The starting design is an antibody Fv directed at an energy transducer TonB family protein from Pseudomonadota.

Target sequence: MVKIQIRLLVGLDGQVESVEILNNKIPDLGFKEEAVKAIKKMTFKPIIYQGQNIKMYFKKTVIFQY

Starting design: VH: QVQLVQSGAEVKKPGSSVKVSCKASGGALVRGPLSWVRQAPGQGLEWMGWIVSFLGKKNYAQKFQGRVIITADESSNTAYMELNSLKSEDTAVYYCAKWGLDPVSDDDDNFIAAFDIWGQGTMVTVSS VL: DIVLTQTPLSLPVSLGDQASISCRSSQSLLDSDGDDFLHWYLQKPGQSPKLLIYKVSNRYSGVPDRFSGSGSGTDFTLKISRVEAEDLGVYFCSQWDSSGRVTFGAGTKLELK

Predicted complex (target, then binder):
Amino acid sequence: MVKIQIRLLVGLDGQVESVEILNNKIPDLGFKEEAVKAIKKMTFKPIIYQGQNIKMYFKKTVIFQY
Amino acid sequence: QVQLVQSGAEVKKPGSSVKVSCKASGGALVRGPLSWVRQAPGQGLEWMGWIVSFLGKKNYAQKFQGRVIITADESSNTAYMELNSLKSEDTAVYYCAKWGLDPVSDDDDNFIAAFDIWGQGTMVTVSS
Amino acid sequence: DIVLTQTPLSLPVSLGDQASISCRSSQSLLDSDGDDFLHWYLQKPGQSPKLLIYKVSNRYSGVPDRFSGSGSGTDFTLKISRVEAEDLGVYFCSQWDSSGRVTFGAGTKLELK
């Protein structure tokens, strides 16, 4: 089991605008790339605060079982 | 008991190809990270490449790019290394090896990134 | 590719001696996360290599505490505090670079005087 911890930025339209890997103690065997691809395919409802769309950071964990 | 069991020794002519198998058992799966490493007689270790078949990812050492093909058959839990256009310099013991996580750590940061399980080796002799 | 240079290539010892093996990298092994992916293996005659130390200083399961690893960046050391007969063989350092490529040192043969 490999766990990739990610911080993502959800933009004004609910799309993922950026992805940052938080736990980088894994050599580049493709897990990081596949985690980023999976996160970038996600969409969110626009986040509304005081009547206006805002951007917000979220944390997610992507798990690979093999 | 986790094991990697390789196919038997082979004698090949220059210009031919060899395909060495590596069967995992005891809970190990070839779909996870797996590497091939060779050792010429009396010499050191030489990494050839790795596969992570469940991600569809491979990486080959530059020296072997274009001559080596590493594959995995998840249904038989068997990995393969094929080396083409054999030369006498390819005479070596060929190892498959897997890497894993530190078994005593509960943290997400416990990745070993080292070969902790090795096959018994397959001698390939290329004679002209 | 990253080159690992081991010294000495041959290390004659008496049982009970301390032993020290050096591995020097052509480039710093610190990745963007501050980790060194530098490992040590022992290969006994007629056997496959076996993992001793991973990520510079972590002893693999079942490895006696007389083995220790140290170093950072480009200079790494494996030490054996009291050599026993079962410790004889060839020691290899190895590294994983940020691109997932692997290299090995040429090996150090630990042998009786």
């Amino acid at each position: 089991m490999v766990k990739i911890q990610i911080r993502l930025l959800v933009g004004l339209d609910g799309q993922v605008e950026s992805v940052e890997i938080l736990n980088n103690k894994i050599p580049d065997l493709g897990f990081k790339e596949e985690a980023v691809k999976a996160i970038k395919k996600m969409t969110f409802k626009p986040i509304i605060y005081q009547g206006q769309n805002i951007k917000m950071y979220f944390k997610k964990t992507v798990i690979f079982q093999y | 008991q986790v094991q990697l069991v390789q196919s038997g020794a082979e004698v090949k002519k220059p210009g031919s190809s060899v395909k060495v198998s590596c069967k995992a058992s005891g809970g190990a799966l070839v779909r996870g990270p797996l590497s091939w490493v060779r050792q010429a007689p009396g010499q050191g270790l030489e990494w050839m490449g790795w596969i992570v078949s469940f991600l569809g990812k491979k990486n080959y050492a530059q020296k072997f790019q274009g001559r080596v093909i590493i594959t995995a058959d998840e249904s038989s839990n068997t990995a393969y290394m094929e080396l083409n256009s054999l030369k006498s310099e390819d005479t070596a013991v060929y190892y498959c090896a897997k890497w894993g996580l530190d078994p005593v750590s509960d943290d997400d940061d416990n990745f070993i990134a080292a070969f902790d399980i090795w096959g018994q080796g397959t001698m390939v002799t290329v004679s002209s | 590719d990253i080159v690992l240079t081991q010294t000495p290539l041959s290390l004659p010892v008496s049982l009970g001696d301390q032993a020290s093996i050096s591995c020097r990298s052509s480039q710093s092994l610190l990745d963007s996360d501050g980790d060194d992916f530098l490992h040590w293996y022992l290969q006994k005659p007629g056997q496959s290599p076996k993992l001793l130390i991973y990520k510079v200083s972590n002893r693999y399961s079942g490895v006696p505490d007389r083995f220790s690893g140290s170093g950072s960046g480009t200079d790494f050391t494996l030490k054996i505090s009291r050599v026993e007969a079962e410790d004889l063989g060839v020691y290899f350092c190895s590294q994983w670079d940020s691109s997932g490529r692997v290299t090995f040192g040429a090996g150090t043969k630990l042998e009786l005087k």

All structures and binding effects here are computed estimates, untested by experiment. Antibody residues are marked HC (heavy chain) or LC (light chain) and numbered sequentially along each chain; unmarked residues belong to the target.

The antibody cradles a target loop, with HC Phe111 and LC Phe37 against Ile26 and Pro27, and HC Trp50, HC Trp99 and LC Trp96 around Leu29. HC Pro33, HC Phe54 and HC Leu55 cover an aromatic patch formed by Phe31, Phe64 and Tyr66. Salt bridges join HC Lys57 to Glu33 and Glu34, and HC Asp108 to Lys3.

## Mutant 1: HC G32S, LC D33E

With HC G32S and LC D33E, the modelled interaction is essentially unchanged. HC Ser32 adds packing against Tyr66, while HC Pro33 loses it. The longer LC Glu33 gives up aspartate's salt bridge to Lys32 and hydrogen bond to the Lys25 backbone, although LC Ser32 gains a bond to Asn24. Gains and losses may cancel, and the start remains the running best.

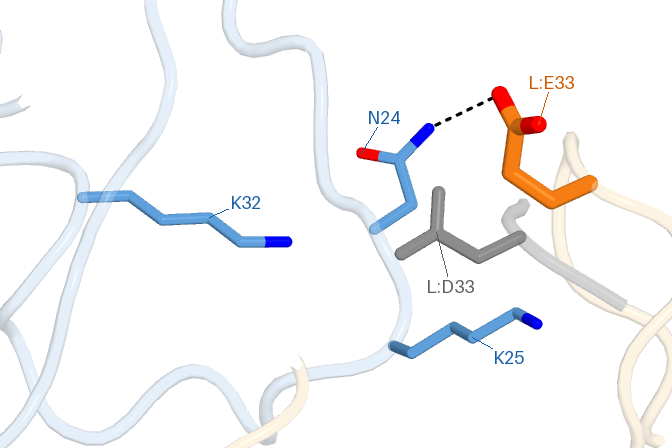
LC D33E is shown with the old side chain in gray, the new in orange, and target Asn24, Lys25 and Lys32 in blue. The close-ups each come from a single predicted structure, whose polar contacts are dashed; only those that persist from model to model count as bonds in the text.

## Mutant 2: HC P33A, W50G, F54W

The combination of HC P33A, W50G and F54W underperforms in silico, with no reliable pose. The first two mutations remove rings that touched Leu29, while the third adds bulk at the aromatic patch. Lost packing or crowding could be responsible.

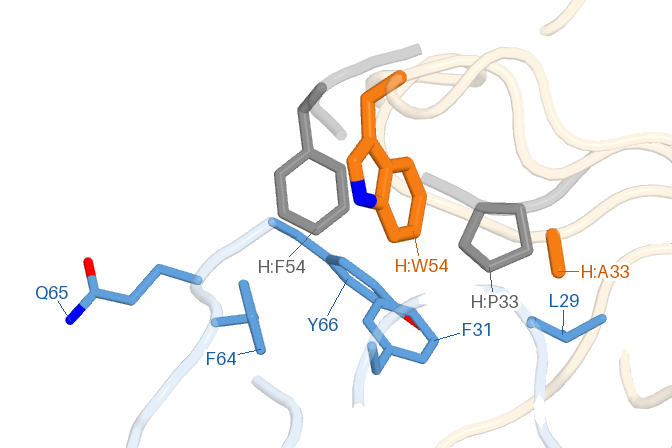
HC F54W and P33A appear with target Leu29, Phe31, Phe64 and Tyr66.

## Mutant 3: HC F111Y, LC D33N

HC F111Y and LC D33N make the modelled interaction stronger. Tyrosine keeps phenylalanine's contacts with Val2 and Ile26, trades Pro27 for Lys25, and adds a hydrogen bond to the Lys3 backbone, presumably through its hydroxyl. HC Asp102 also gains a bond to the Met1 backbone. These may outweigh the salt bridge and hydrogen bond lost with neutral LC Asn33. Both mutations are carried forward.

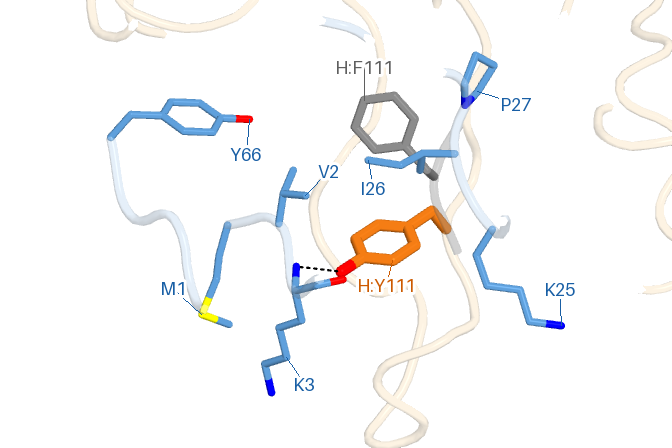
HC F111Y is shown among target Val2, Lys3, Lys25, Ile26 and Pro27.

## Mutant 4: HC L55W, LC S32T

Adding HC L55W and LC S32T gives a mutant that is inferior by the score. Leucine lay against Phe31, Glu34 and Phe64, and serine hydrogen-bonded to Asn24. Tryptophan may be too large here, but the new pose is too uncertain to tell.

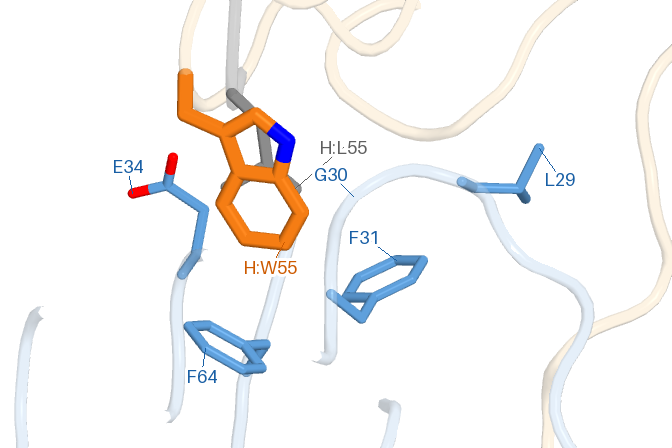
HC L55W appears beside target Phe31, Glu34 and Phe64.

## Mutant 5: HC F54Y, Y111G

After HC F54Y and Y111G, the modelled interaction gets weaker. HC Tyr54 keeps Phe64 and Tyr66 but loses Phe31. HC Gly111, having no side chain, forfeits both tyrosine's packing and its bond to Lys3. New contacts from neighbours, including HC Asn110 with Ile26, apparently fail to compensate.

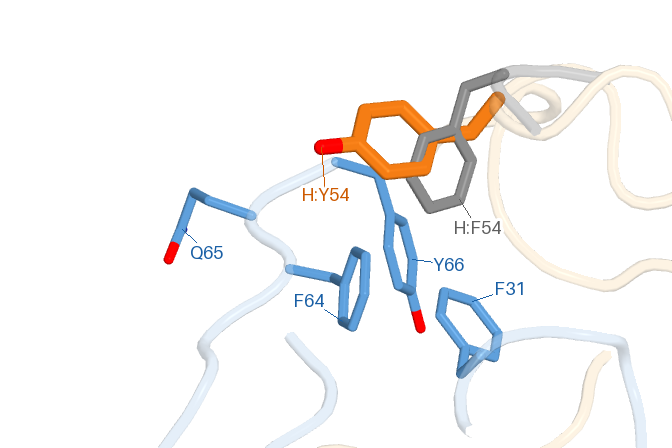
HC F54Y is drawn with target Phe31, Phe64 and Tyr66.

## Mutant 6: HC P33T, LC F37I

HC P33T with LC F37I underperforms badly in silico and cannot be placed with confidence. Proline spanned Leu29, Phe31 and Tyr66, while phenylalanine lay along Lys25, Ile26 and Pro27. Branched side chains may reproduce these ring surfaces poorly.

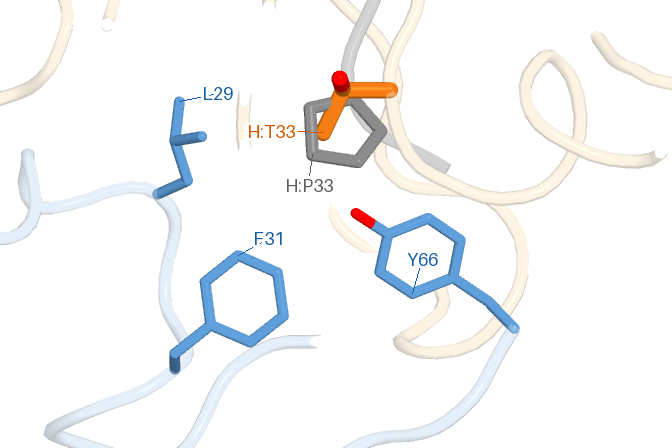
HC P33T is shown with target Leu29, Phe31 and Tyr66.

## Mutant 7: HC K57Y, D102I, A113D

Together, HC K57Y, D102I and A113D leave the modelled interaction far weaker. There is no dependable pose, but tyrosine cannot replace lysine's salt bridges to Glu33 and Glu34. Isoleucine probably sacrifices the bond to Met1, and aspartate may bury a charge where alanine only grazed Lys25.

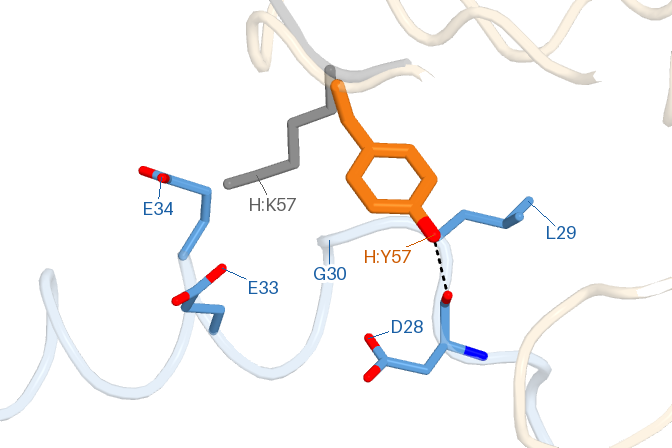
HC K57Y appears with target Gly30, Glu33 and Glu34.

## Mutant 8: HC L29S, F54I

The mutant carrying HC L29S and F54I outperforms the running best in silico and replaces it. HC Ser29, like leucine, only brushes Tyr66. The smaller HC Ile54 still reaches Phe31, Phe64 and Tyr66, and may let its neighbours settle closer: HC Val52 now meets Phe31, HC Leu55 meets Gly30, and HC Arg31 bonds to the Gln65 backbone. HC Tyr111, however, loses Val2.

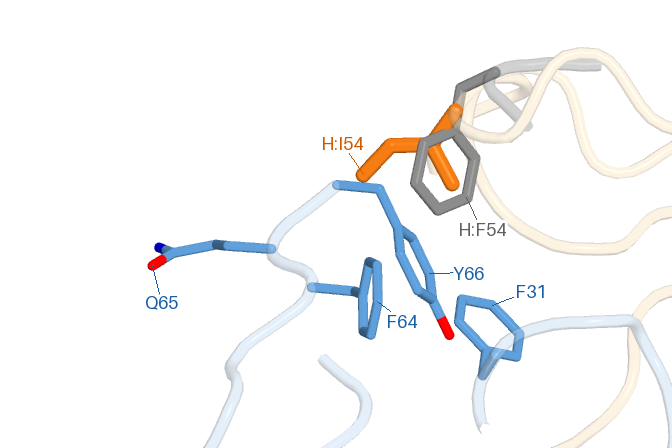
HC F54I is drawn beside target Phe31, Phe64, Gln65 and Tyr66.

## Mutant 9: HC V52W, L101P

HC V52W plus L101P is far inferior by the score. Valine touched Phe31, and leucine touched Val2 and Pro27. Tryptophan could crowd the patch and proline could distort CDR-H3, though no trustworthy pose confirms either.

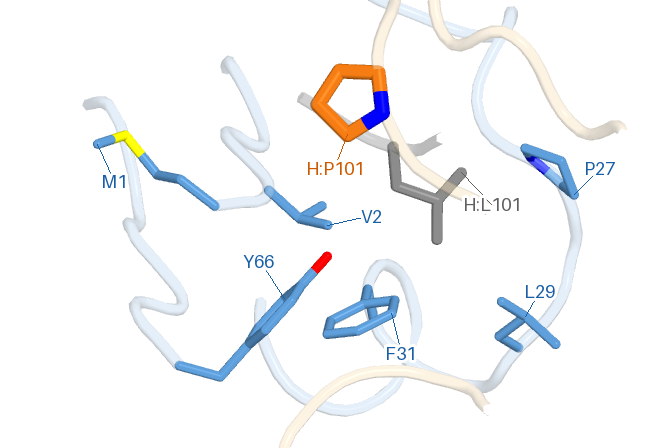
HC L101P, overlaid on the earlier design's pose, is shown with target Val2, Pro27 and Phe31.

## Mutant 10: HC I54S, D102S, D108Y

With HC I54S, D102S and D108Y, the modelled interaction gets much weaker and the pose is unresolved. Serine offers the aromatic patch little of isoleucine's nonpolar surface. Replacing the aspartates also puts their hydrogen bonds to Met1 and Gln5 at risk.

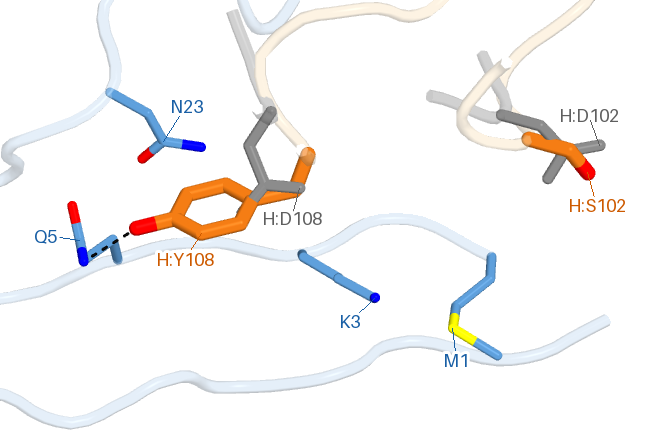
HC D108Y and D102S appear with target Met1, Lys3 and Gln5.

## Mutant 11: HC P33W, LC S98L

The pairing of HC P33W and LC S98L underperforms by a wide margin in silico. Serine hardly reached Asp28, whereas proline nestled among Leu29, Phe31 and Tyr66. An oversized tryptophan is therefore the likelier cause, although the mutant's geometry is uncertain.

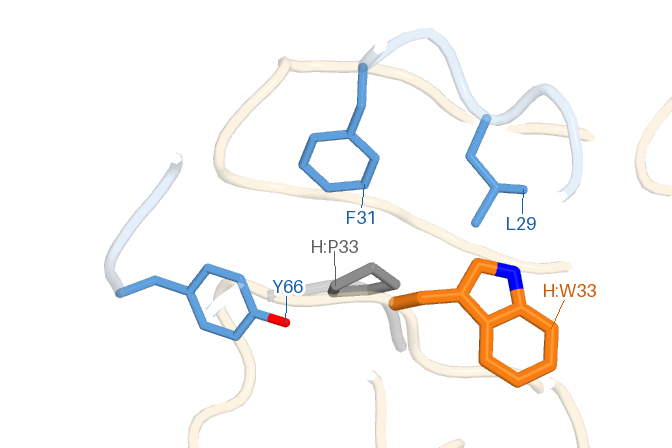
HC P33W is shown beside target Leu29, Phe31 and Tyr66.

## Mutant 12: HC V52E, L55R

HC V52E and L55R greatly weaken the modelled interaction, leaving no credible pose. Both original side chains touched Phe31, and leucine also reached Phe64. Charged replacements would probably pay heavily to shed water against these rings.

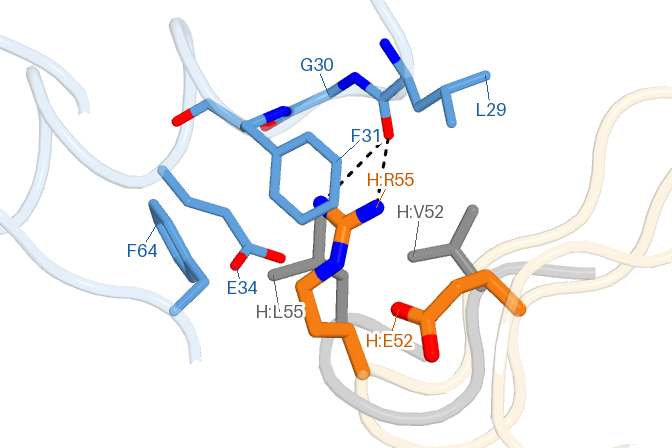
HC L55R and V52E are drawn with target Phe31, Glu34 and Phe64.

## Mutant 13: HC W99M, LC D35N, LC W96F

Combining HC W99M with LC D35N and W96F proves superior by the score, and all three enter the running best. LC Phe96 keeps Pro27 and Leu29 and adds Asp28. HC Met99 touches Leu29 more lightly than tryptophan did, and LC Asn35 stays against Lys25 without the salt bridge. Smaller side chains may accommodate the target loop better, but the contacts alone do not explain the gain.

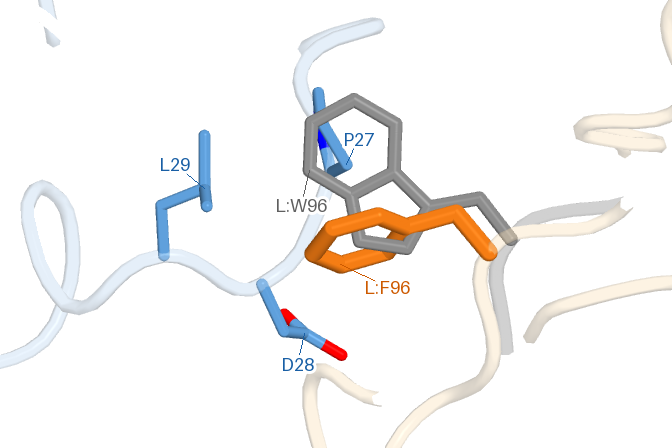
LC W96F appears alongside target Pro27, Asp28 and Leu29.

## Mutant 14: HC W50R, L55W

Introducing HC W50R and L55W makes the modelled interaction far weaker. Both positions keep their partners, but arginine brings a charge to nonpolar Leu29. HC Pro33 loses Phe31, HC Ser29 loses Tyr66, and HC Arg31 loses its bond to Gln65, suggesting that CDR-H1 is displaced.

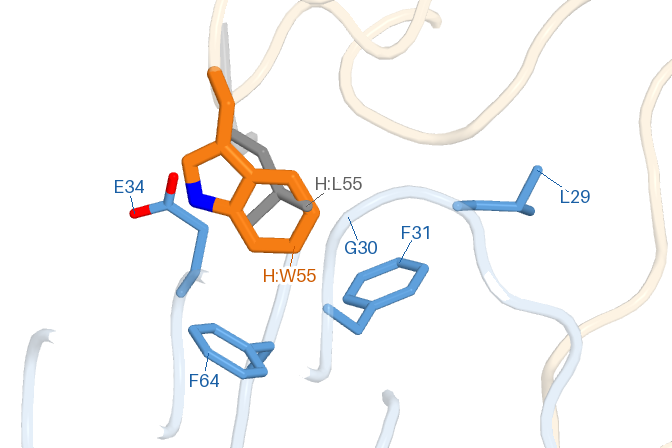
HC L55W is shown with target Gly30, Phe31, Glu34 and Phe64.

## Mutant 15: HC L55F, LC G100A

HC L55F with LC G100A underperforms in silico. Phenylalanine retains leucine's partners, and alanine, like glycine, merely skims Asp28. However, HC Val52 and HC Ile54 lose Phe31, and the bond from HC Arg31 to Gln65 disappears. The larger ring may hold its neighbours away from the target.

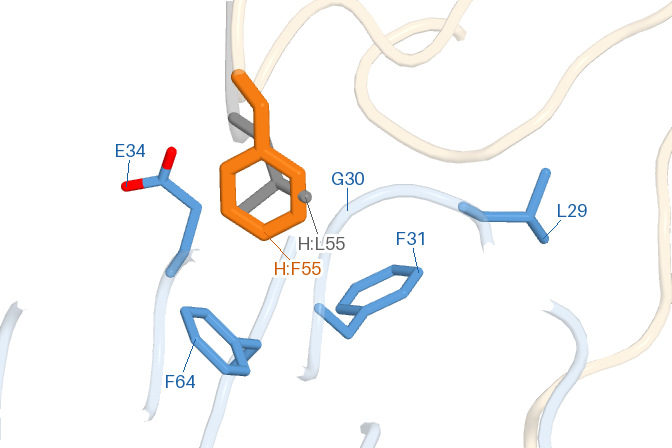
HC L55F is drawn near target Gly30, Phe31, Glu34 and Phe64.

## Mutant 16: HC L101Q, HC Y111F, LC F96W

HC L101Q, joined by the reversions HC Y111F and LC F96W, is markedly inferior by the score. Glutamine exchanges leucine's packing against Val2, Pro27 and Phe31 for a Met1 backbone bond, which HC Asp102 loses. HC Phe111 gains nonpolar contacts but drops the Lys3 bond, and LC Trp96 loses Asp28. Any of these losses could contribute.

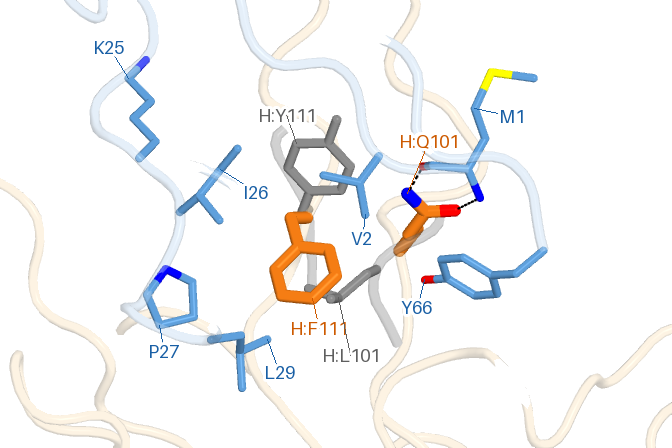
HC Y111F and L101Q appear with target Met1, Val2, Ile26, Pro27 and Leu29.

## Mutant 17: HC P33H, W50I

With HC P33H and W50I, the modelled interaction weakens sharply and the new contacts cannot be assigned. Histidine may be too large or polar for proline's niche by Phe31 and Tyr66, and isoleucine probably covers Leu29 less fully than tryptophan.

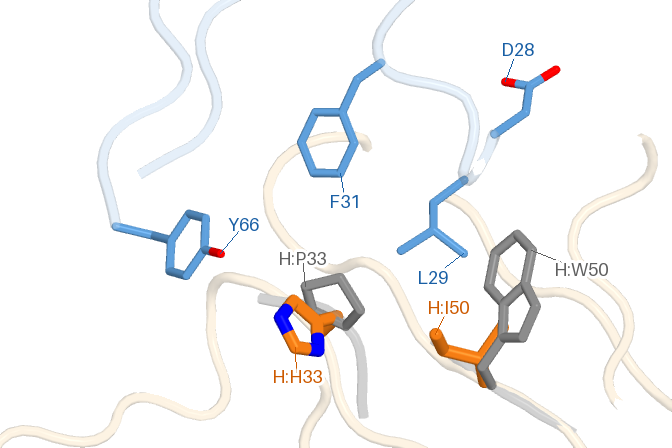
HC P33H and W50I are shown with target Leu29, Phe31 and Tyr66.

## Mutant 18: HC S105D, LC D97S

HC S105D plus LC D97S performs on a par with the running best in silico and is not kept. HC position 105 makes no lasting contact either way, and LC Ser97 loses only a glancing one with Asp28, so both seem peripheral.

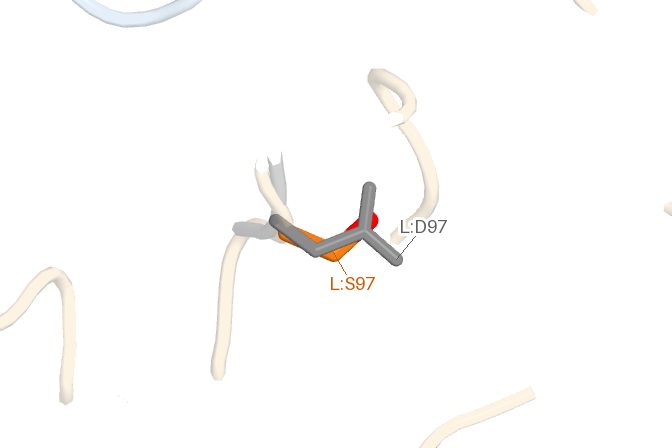
LC D97S is shown with no target residue near enough to draw.

## The resulting design

Mutant 13 is the overall best, carrying HC L29S, F54I, W99M and F111Y with LC D33N, D35N and W96F. It far outperforms the start in silico, and confidence in its predicted interface is moderate.

Final design: VH: QVQLVQSGAEVKKPGSSVKVSCKASGGASVRGPLSWVRQAPGQGLEWMGWIVSILGKKNYAQKFQGRVIITADESSNTAYMELNSLKSEDTAVYYCAKMGLDPVSDDDDNYIAAFDIWGQGTMVTVSS VL: DIVLTQTPLSLPVSLGDQASISCRSSQSLLDSNGNDFLHWYLQKPGQSPKLLIYKVSNRYSGVPDRFSGSGSGTDFTLKISRVEAEDLGVYFCSQFDSSGRVTFGAGTKLELK

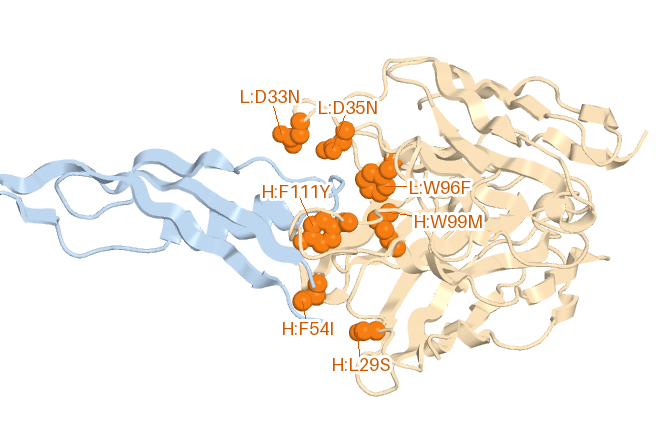
The final complex shows the target in pale blue and the binder in pale orange, with side chains changed from the start as orange spheres.

Because the mutations come in groups, preferences at single positions are inferences. Over the target's aromatic patch, the predictions favor compact nonpolar side chains: HC Pro33, HC Val52, HC Ile54 and HC Leu55. Around Pro27 and Leu29, they favor the aromatic HC Trp50, LC Phe37 and LC Phe96, together with aliphatic HC Leu101.

The favored polar contacts are hydrogen bonds from HC Tyr111, HC Asp102 and HC Arg31 to the target backbone, and salt bridges from HC Lys57 to Glu34 and HC Asp108 to Lys3. Neutral asparagine appears sufficient at LC positions 33 and 35. The predictions argue against replacing HC Pro33 or HC Trp50, putting larger rings at HC positions 52, 54 or 55, stripping the hydrogen-bonding ring from HC position 111, or setting charges against the target's nonpolar surface.